The target was a LAGLIDADG homing endonuclease domain-containing protein from Enterococcus: MGLKLSEQERKIATILSTGVVYTIIIDSSVDCQDPSKQNKLHKLGVWKYFNGKKNKGTLTSTLSKNELLDKLEFIFGKNMISLKKSNGSPFQGLPI

The starting binder was a nanobody, numbered here sequentially along its chain: EVQLVESGGGLVQAGGSLRLSCVASGITVGFATLAWYRQPPGNERDWVATINPLSLNYADSVKGRFTVSRDNAKNTLYLQMNSLEPEDTATYYCWDIWNNIWGQGTLVTVSS

Folding the sequences together gives this model.
């Protein structure tokens, strides 16, 4: 990666190279497309297959499972989150 | 400093096509988490699409009609809008989600 990347770009590059992949389900009663929630969600890592309608996706993150759960519950409320580590690379499932 | 500048809005007839551009500075669009949102007159902003290095997702209302792409050489995000309907009339915004920086918007008007 280039040496003149912004803070966001450097963090995303680190997340993609070193992060852990999680499967996350957020309770269907929550509107995940709210901009204030979207900003907070995307600071946790890099999301894949996440759209507000399914409230399910995968997240590549450098946070531990417990840290991630704490942050997600702060955003959405206690008992709204199902979270599981995955064995895959963040790039699995891409068409090419 | 991060800046986003949208362009390409205008008046188009229903069934027509239009391509919006979002020129970025201060970030690299290939690594950023960027979104298109739109605000119909008198309404709240609605999500259109989100792109990051791993995925691209669309709102159900635009799937099959709208396509997001990037040109890394020009550091530009595009929204290709086909089969436009009057309900697509809105100000379209590019958003850097991580930095919470919005562009100024570009108006799209679809006449019947």
């Amino acid at each position: 990666m280039g040496l003149k990347l912004s803070e966001q770009e450097r963090k995303i590059a680190t997340i993609l190279s070193t992060g852990v992949v999680y499967t996350i389900i957020i309770d269907s009663s929550v509107d995940c497309q709210d901009p204030s929630k979207q900003n907070k969600l995307h600071k946790l890592g890099v999301w894949k297959y996440f759209n507000g309608k399914k409230n399910k996706g995968t997240l590549t993150s450098t946070l531990s499972k417990n840290e991630l759960l704490d942050k997600l519950e702060f955003i959405f409320g206690k008992n709204m989150i199902s979270l599981k580590k995955s064995n895959g690379s963040p790039f699995q499932g891409l068409p090419i | 400093e991060v800046q986003l500048v949208e362009s390409g809005g205008g008046l188009v007839q229903a069934g027509g096509s239009l391509r919006l551009s979002c020129v970025a500075s201060g970030i690299t669009v290939g690594f950023a988490t960027l979104a298109w949102y739109r605000q119909p007159p008198g309404n709240e902003r609605d999500w259109v699409a989100t792109i990051n290095p791993l995925s691209l997702n669309y709102a159900d209302s635009v799937k099959g009609r709208f396509t997001v792409s990037r040109d890394n050489a020009k550091n530009t995000l595009y929204l290709q809008m086909n089969s436009l309907e009057p309900e697509d009339t809105a100000t379209y915004y590019c958003w850097d989600i991580w930095n919470n920086i919005w562009g100024q918007g570009t108006l799209v008007t679809v006449s019947s």

The site on the target spanned a helix bearing Gln8, Glu9, Ile12 and Leu16, a helical stretch from Pro35 to Lys43, and a strand from Val46 to Lys48, with neighboring loops. The nanobody met it with all three CDR loops and part of its framework. All structures and outcomes were computed, not measured, with each change judged by how a predictive model rated the interface. Every swap was made in the binder, on the best design so far, called the current lead.

The first round combined Gly26Trp and Leu54Ile. Gly26 in CDR1 grazed the target's Ser6, while Leu54 in CDR2 nestled among its Leu16, Val46, Lys48, Pro90 and Phe91. With both in place, predicted binding was far weaker than for the starting design, which remained the lead. No reliable pose emerged. Isoleucine branches nearer the backbone and may have fitted this greasy patch poorly, though the bulky tryptophan could also have been responsible.

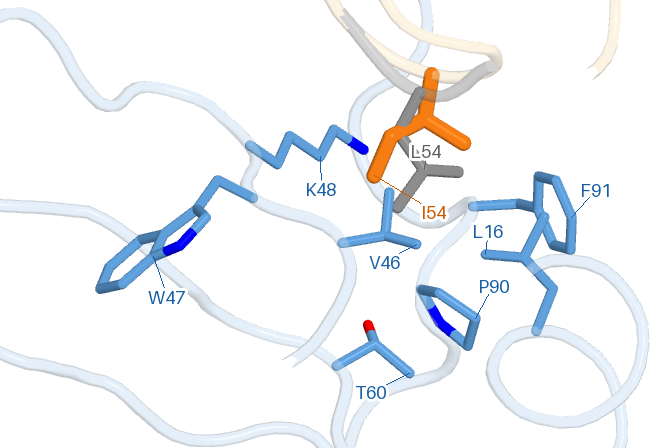
Leu54Ile laid onto the earlier pose near target Leu16, Val46 and Phe91, with the old side chain gray, the new one orange and target residues blue. Here and below, any dashes link polar atoms that lie close in one sampled model; the discussion ignores those that don't recur across predictions.

Round two paired Ile97Asn with Trp98Gln in CDR3. Ile97 lay against the target's Gln38, Asn39 and His42, and Trp98 against its Gln8, Lys11, His42 and Lys43. When these swaps were introduced, the modelled complex was much weaker, and they were dropped. The binder could not be placed with confidence, perhaps because a small amide could not replace the broad indole surface.

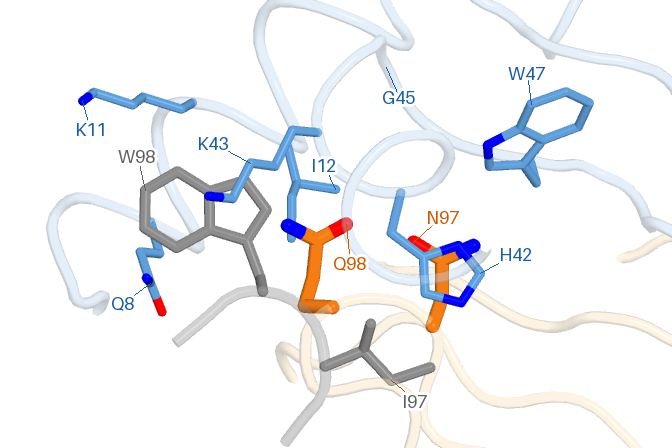
Trp98Gln and Ile97Asn beside target Gln8, Lys11, His42 and Lys43.

Round three brought Thr28Val, Asn57Asp, Asp96Glu and Asn100Thr. Thr28 hydrogen-bonded to the target's Glu9 and Asp96 to its Gln8; Asn57 skimmed target residues 49 to 51, and Asn100 brushed the target's Asn39. The predicted effect on binding was strongly unfavorable, and the lead stood. No dependable pose was found. Valine lacks the hydroxyl that could bond to Glu9, one possible cost among several.

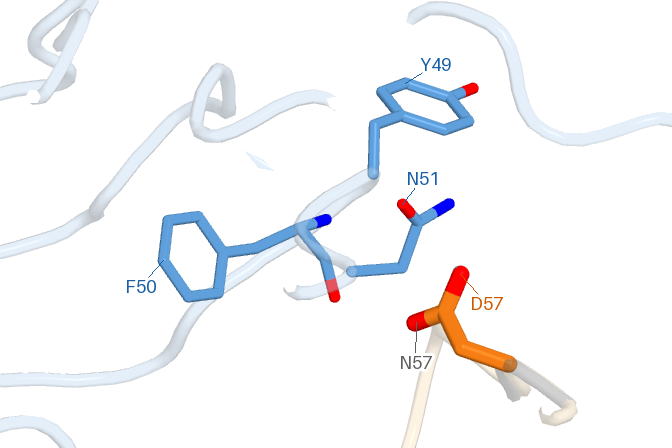
Asn57Asp laid onto the earlier pose near target Tyr49, Phe50 and Asn51.

Round four tried Ile27Lys, Ala32Gln, Trp95Val and Trp98Gln. The first two positions lightly touched the helix around the target's Gln8. Trp95 covered its Pro35, Gln38 and Asn39, and Trp98 lay between the helices. Computed binding after these swaps was far worse than that of the current lead, so none was kept. The pose was unresolved, and losing two large rings at once may have removed too much packing.

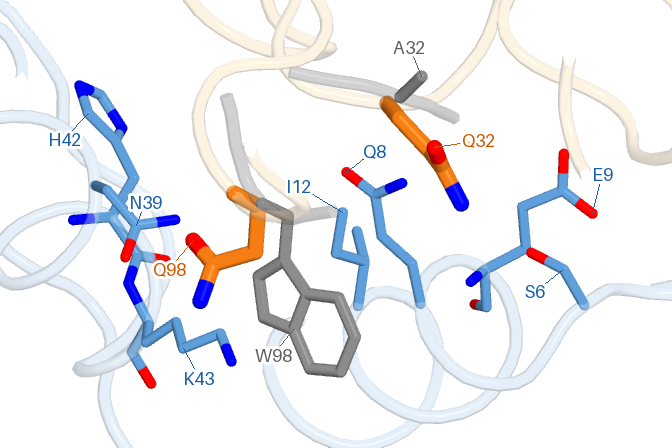
Trp98Gln and Ala32Gln laid onto the earlier pose near target Gln8, Ile12 and His42.

Round five combined Gly30Arg, Thr33Ser, Leu56Pro and Ile97Ala. Gly30 and Leu56 had no consistent target contact, Thr33 touched the target's His42 and bonded through its backbone to Gln8, and Ile97 rested on Gln38, Asn39 and His42. Following these swaps, predicted binding was sharply reduced, and they were discarded. Ser33 lost the Gln8 bond, and Ala97 kept the backbone bond to Asn39 but packed only on His42. The binder's Ser55 shifted its bond from the target's Trp47 backbone to that of Lys48, suggesting that the adjacent proline had disturbed CDR2.

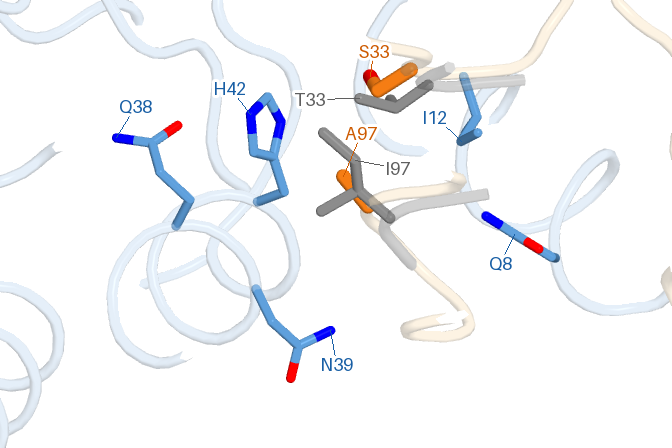
Ile97Ala and Thr33Ser beside target Gln8, Gln38, Asn39 and His42.

Round six introduced Gly26Asn, Phe31Asn, Pro53Leu and Asp96Lys. Gly26 sat near the target's Ser6, Phe31 rested on its Leu5 and Glu9, Pro53 on Ile12 and Leu16, and Asp96 bonded to Gln8. Carrying these swaps, the binder was predicted to interact far more weakly than the current lead, which stayed. No credible pose remained. Losing an aromatic contact and a loop-stiffening proline could each have hurt.

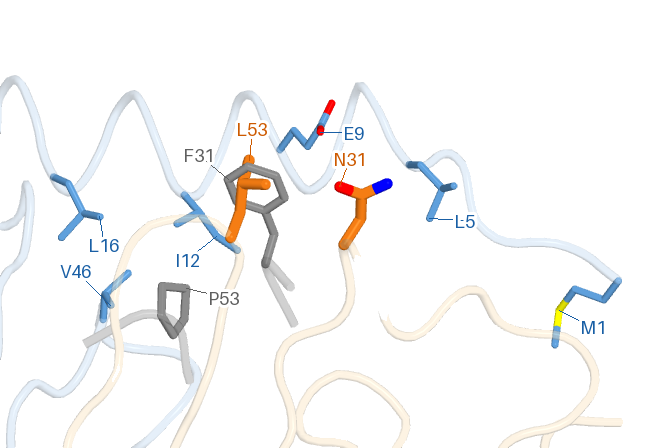
Phe31Asn and Pro53Leu beside target Leu5, Glu9, Ile12 and Leu16.

Round seven joined Leu54Phe, in the target's Leu16, Val46 and Phe91 patch, to Ile97Lys, beside its Asn39 and His42. With these in place, expected binding was much weaker, and neither was retained. The model settled on no pose. The ring may have crowded the patch, or the lysine may have been unwelcome near the target's own basic residues.

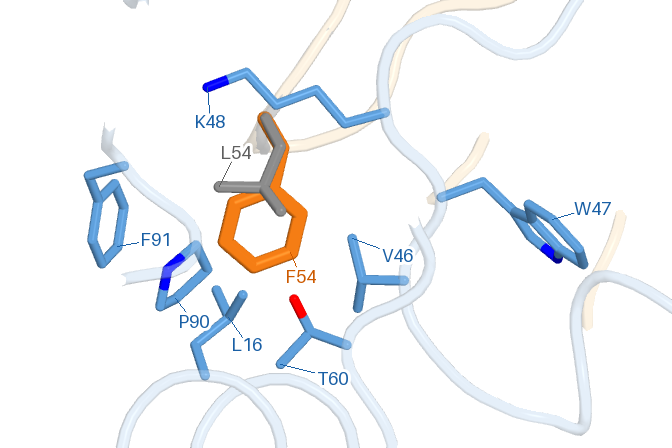
Leu54Phe laid onto the earlier pose near target Leu16, Val46, Pro90 and Phe91.

Round eight made Asp96Arg and Asn99Ser, where Asp96 bonded to the target's Gln8 and Asn99 just reached it. When they were introduced, the predicted complex was weaker, and the lead was unchanged. Arg96 bonded to both Ser6 and Gln8 of the target, Ser99 made only glancing contacts, and the binder's Thr28 lost its packing on Glu9. The added hydrogen bond brought no net gain, and the contacts did not clearly explain the decline.

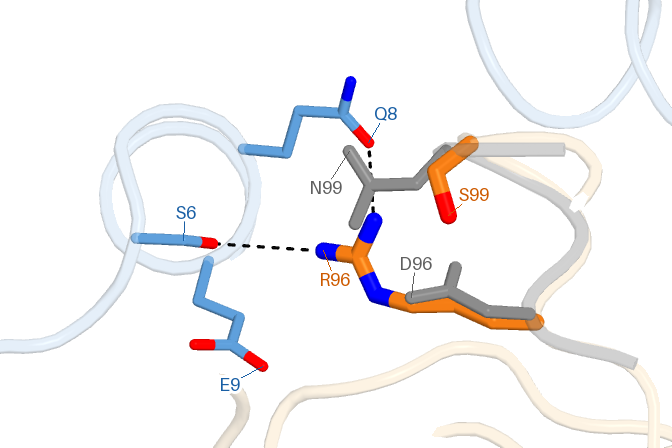
Asp96Arg and Asn99Ser beside target Ser6, Gln8 and Glu9.

Round nine paired Asn52His with Asp96Glu. Asn52 lay on the target's Val46 and bonded to its Trp47 backbone, while Asp96 bonded to Gln8. The computed effect was heavily unfavorable, and both were set aside. With no trustworthy pose, the cause was uncertain, but both swaps enlarged side chains whose hydrogen bonds probably depended on exact reach.

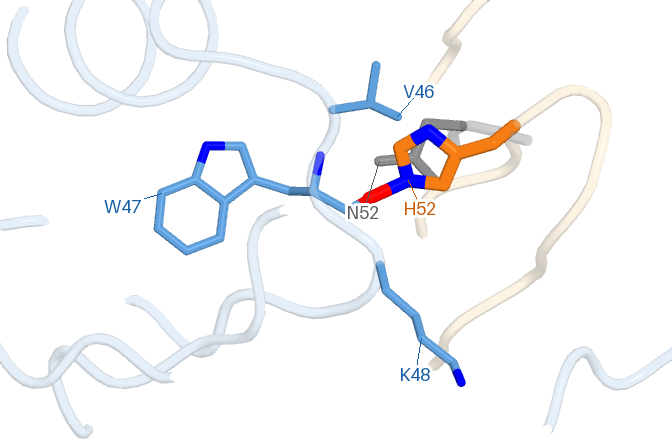
Asn52His beside target Val46, Trp47 and Lys48.

Round ten tested Thr50Ser and Ile97Ser. Thr50 scarcely touched the target's His42, whereas Ile97 packed on it, Gln38 and Asn39. Predicted binding after these swaps was far worse than that of the current lead, and neither went forward. No pose was convincing. Trimming two side chains beside His42 may have left it poorly covered in this background.

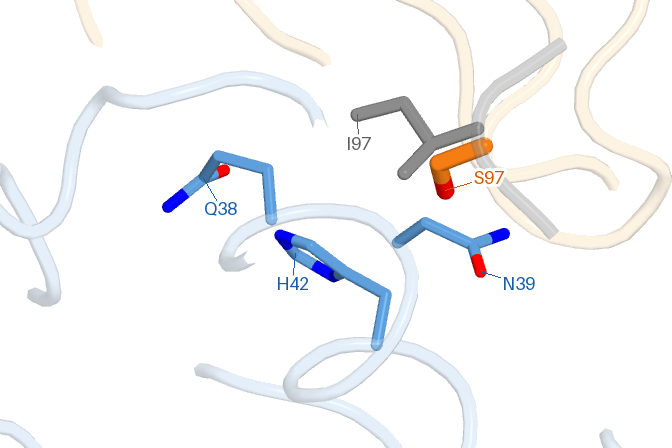
Ile97Ser laid onto the earlier pose near target Gln38, Asn39 and His42.

Round eleven combined Ser55Tyr and Asn99Ser. Ser55 bonded to the target's Trp47 backbone and touched Lys48, and Asn99 brushed Gln8. Following the swaps, modelled binding was greatly reduced, so the lead held. Tyr55 spread over the target's Trp47, Lys48 and Tyr49 and bonded to the Phe50 backbone instead. The binder's Trp98 gained contacts but lost its backbone bond to the target's Asn39, suggesting that the larger residue had nudged the whole interface.

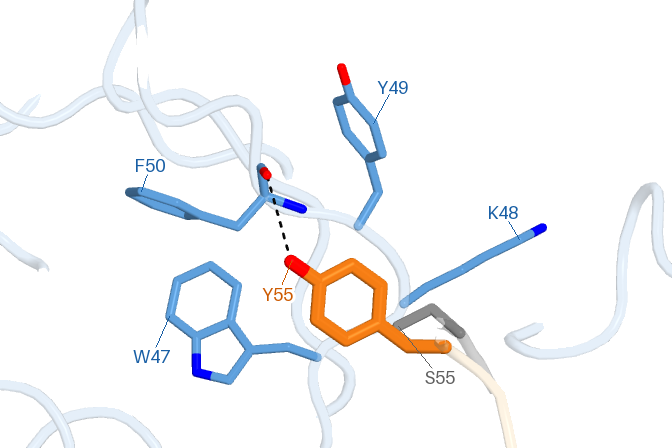
Ser55Tyr beside target Trp47, Lys48, Tyr49 and Phe50.

Round twelve brought Thr28Asn, Thr33Val, Leu56Ile and Asn57Ser. Thr28 bonded to the target's Glu9 and Thr33 touched its Gln8 and His42; Leu56 had no regular contact, and Asn57 skimmed the loop around target Phe50. Carrying all four, the binder was predicted to interact more strongly, and it became the current lead. Asn28 kept a bond to Glu9, Val33 packed on His42 without the Gln8 bond, and the binder's Asn99 now bonded to Gln8. Ile56 and Ser57 stayed peripheral. A nonpolar side chain may have suited the His42 ring, but no swap could be credited alone.

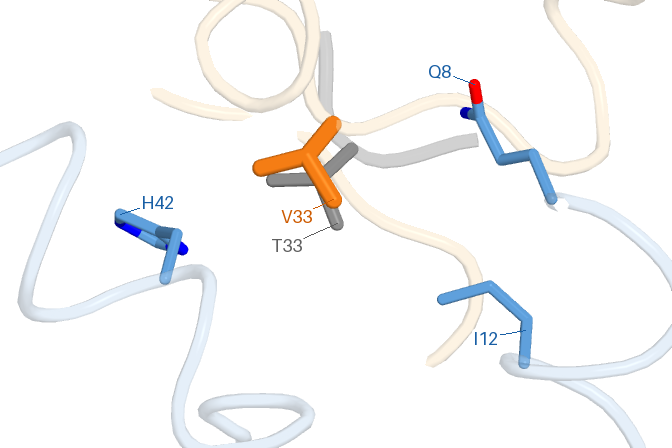
Thr33Val beside target Gln8, Ile12 and His42.

Round thirteen made Trp95His and Ile97Ser. Trp95 covered the target's Pro35, Gln38 and Asn39, while Ile97 touched Gln38 and His42 and bonded through its backbone to Asn39. With both in place, predicted binding was stronger, and this design took the lead. His95 only grazed Pro35 and Gln38, and Ser97 formed a backbone-to-backbone hydrogen bond with Asn39. Smaller side chains may have let the two backbones approach. Since Ile97Ser had also featured in round ten, its effect seemed to depend on the residues around it.

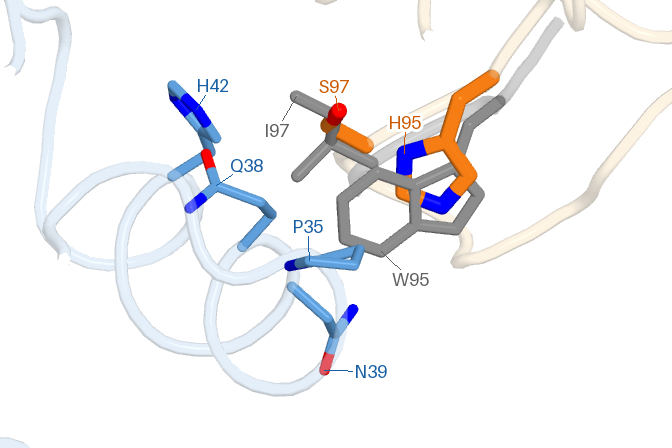
Ile97Ser and Trp95His beside target Pro35, Gln38, Asn39 and His42.

Round fourteen tried Asn28Thr and Val33Ser, at the contacts with the target's Glu9 and His42 respectively. When these were introduced, the computed complex was weaker, and they were not kept. Thr28 regained its backbone bond to Glu9 and Ser33 added a bond to His42. However, the binder's Ser97 no longer paired backbone to backbone with the target's Asn39, and its Asn52 lost contact with Val46. The new polar contacts apparently did not repay those losses.

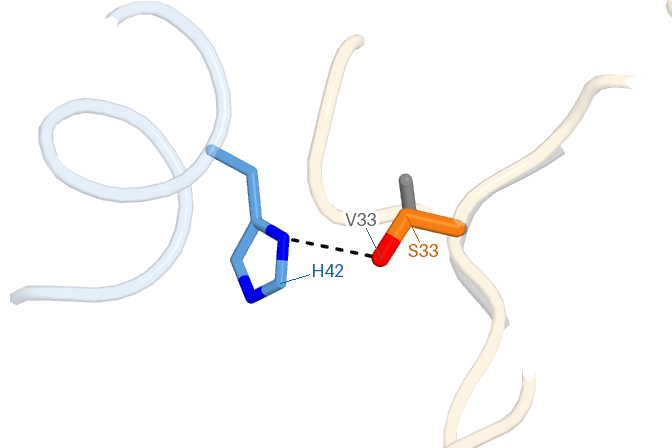
Val33Ser beside target His42.

Round fifteen combined Ala32Thr, Asn52Tyr, Leu54Trp and Tyr58Lys. Ala32 and Tyr58 lightly touched the target's Gln8 and Asn51, Asn52 held its strand at Val46 and Trp47, and Leu54 sat on Leu16, Val46 and Phe91. The predicted effect was severely unfavorable, leaving the lead in place. No firm pose emerged, plausibly because two large rings overfilled the space along the strand.

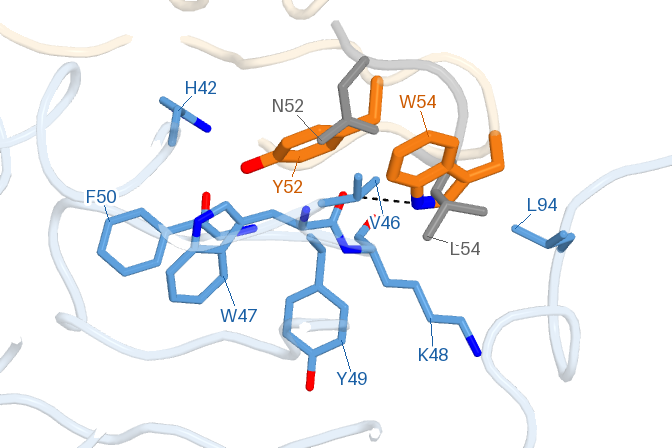
Leu54Trp and Asn52Tyr laid onto the earlier pose near target Val46, Trp47 and Lys48.

Round sixteen paired Asn28Val with Trp98Tyr. Asn28 bonded to the target's Glu9, and Trp98 packed on its Gln8, Lys11, Ile12, His42 and Lys43. Expected binding after these swaps was far worse than that of the current lead, and both were rejected. The binder adopted a different pose, with Val28 hardly reaching Glu9 and Tyr98 touching only Gln8, Lys11 and Ile12. The smaller ring may have been unable to bridge both helices.

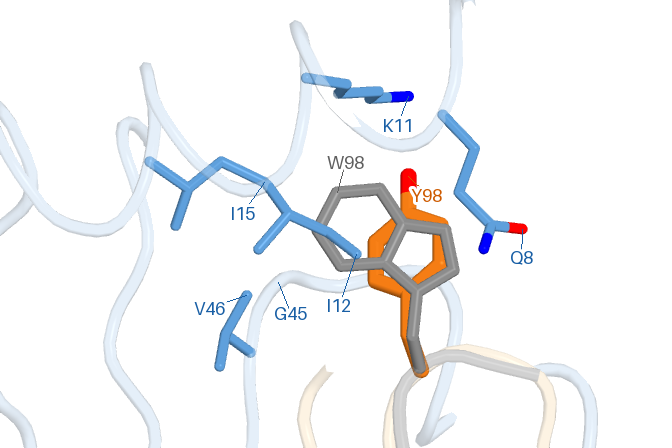
Trp98Tyr with the old binder laid onto the new pose, near target Gln8, Lys11 and Ile12.

The best design came from round thirteen and carried Thr28Asn, Thr33Val, Leu56Ile, Asn57Ser, Trp95His and Ile97Ser. Its predicted binding was far better than at the start, with moderate confidence in the interface: EVQLVESGGGLVQAGGSLRLSCVASGINVGFAVLAWYRQPPGNERDWVATINPLSISYADSVKGRFTVSRDNAKNTLYLQMNSLEPEDTATYYCHDSWNNIWGQGTLVTVSS

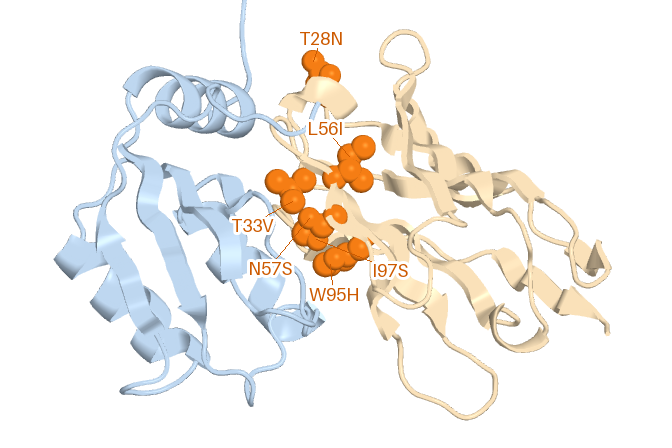
The final complex, with the target pale blue, the binder pale orange and the side chains that differ from the start as orange spheres.

Although every swap was tested in company, the predictions favored two nonpolar anchors on the binder: Trp98 bridging the target's helices, and Leu54 on its Leu16, Val46 and Phe91 patch. They also favored compact Asn52 and Ser55 bonding to the target's Trp47 backbone, hydrogen-bonding side chains at 28 and 99 for its Glu9 and Gln8, Phe31 on its first helix and Val33 against His42. In the improved background, Ser97 alongside His95 suited backbone pairing with the target's Asn39, while framework Tyr37, Trp47 and Trp102 covered its Gln33 and Pro35. The predictions argued against replacing either anchor, adding bulk at binder positions 52 to 55, putting valine at 28, lengthening Asp96, or counting on an extra hydrogen bond that came at the expense of existing contacts.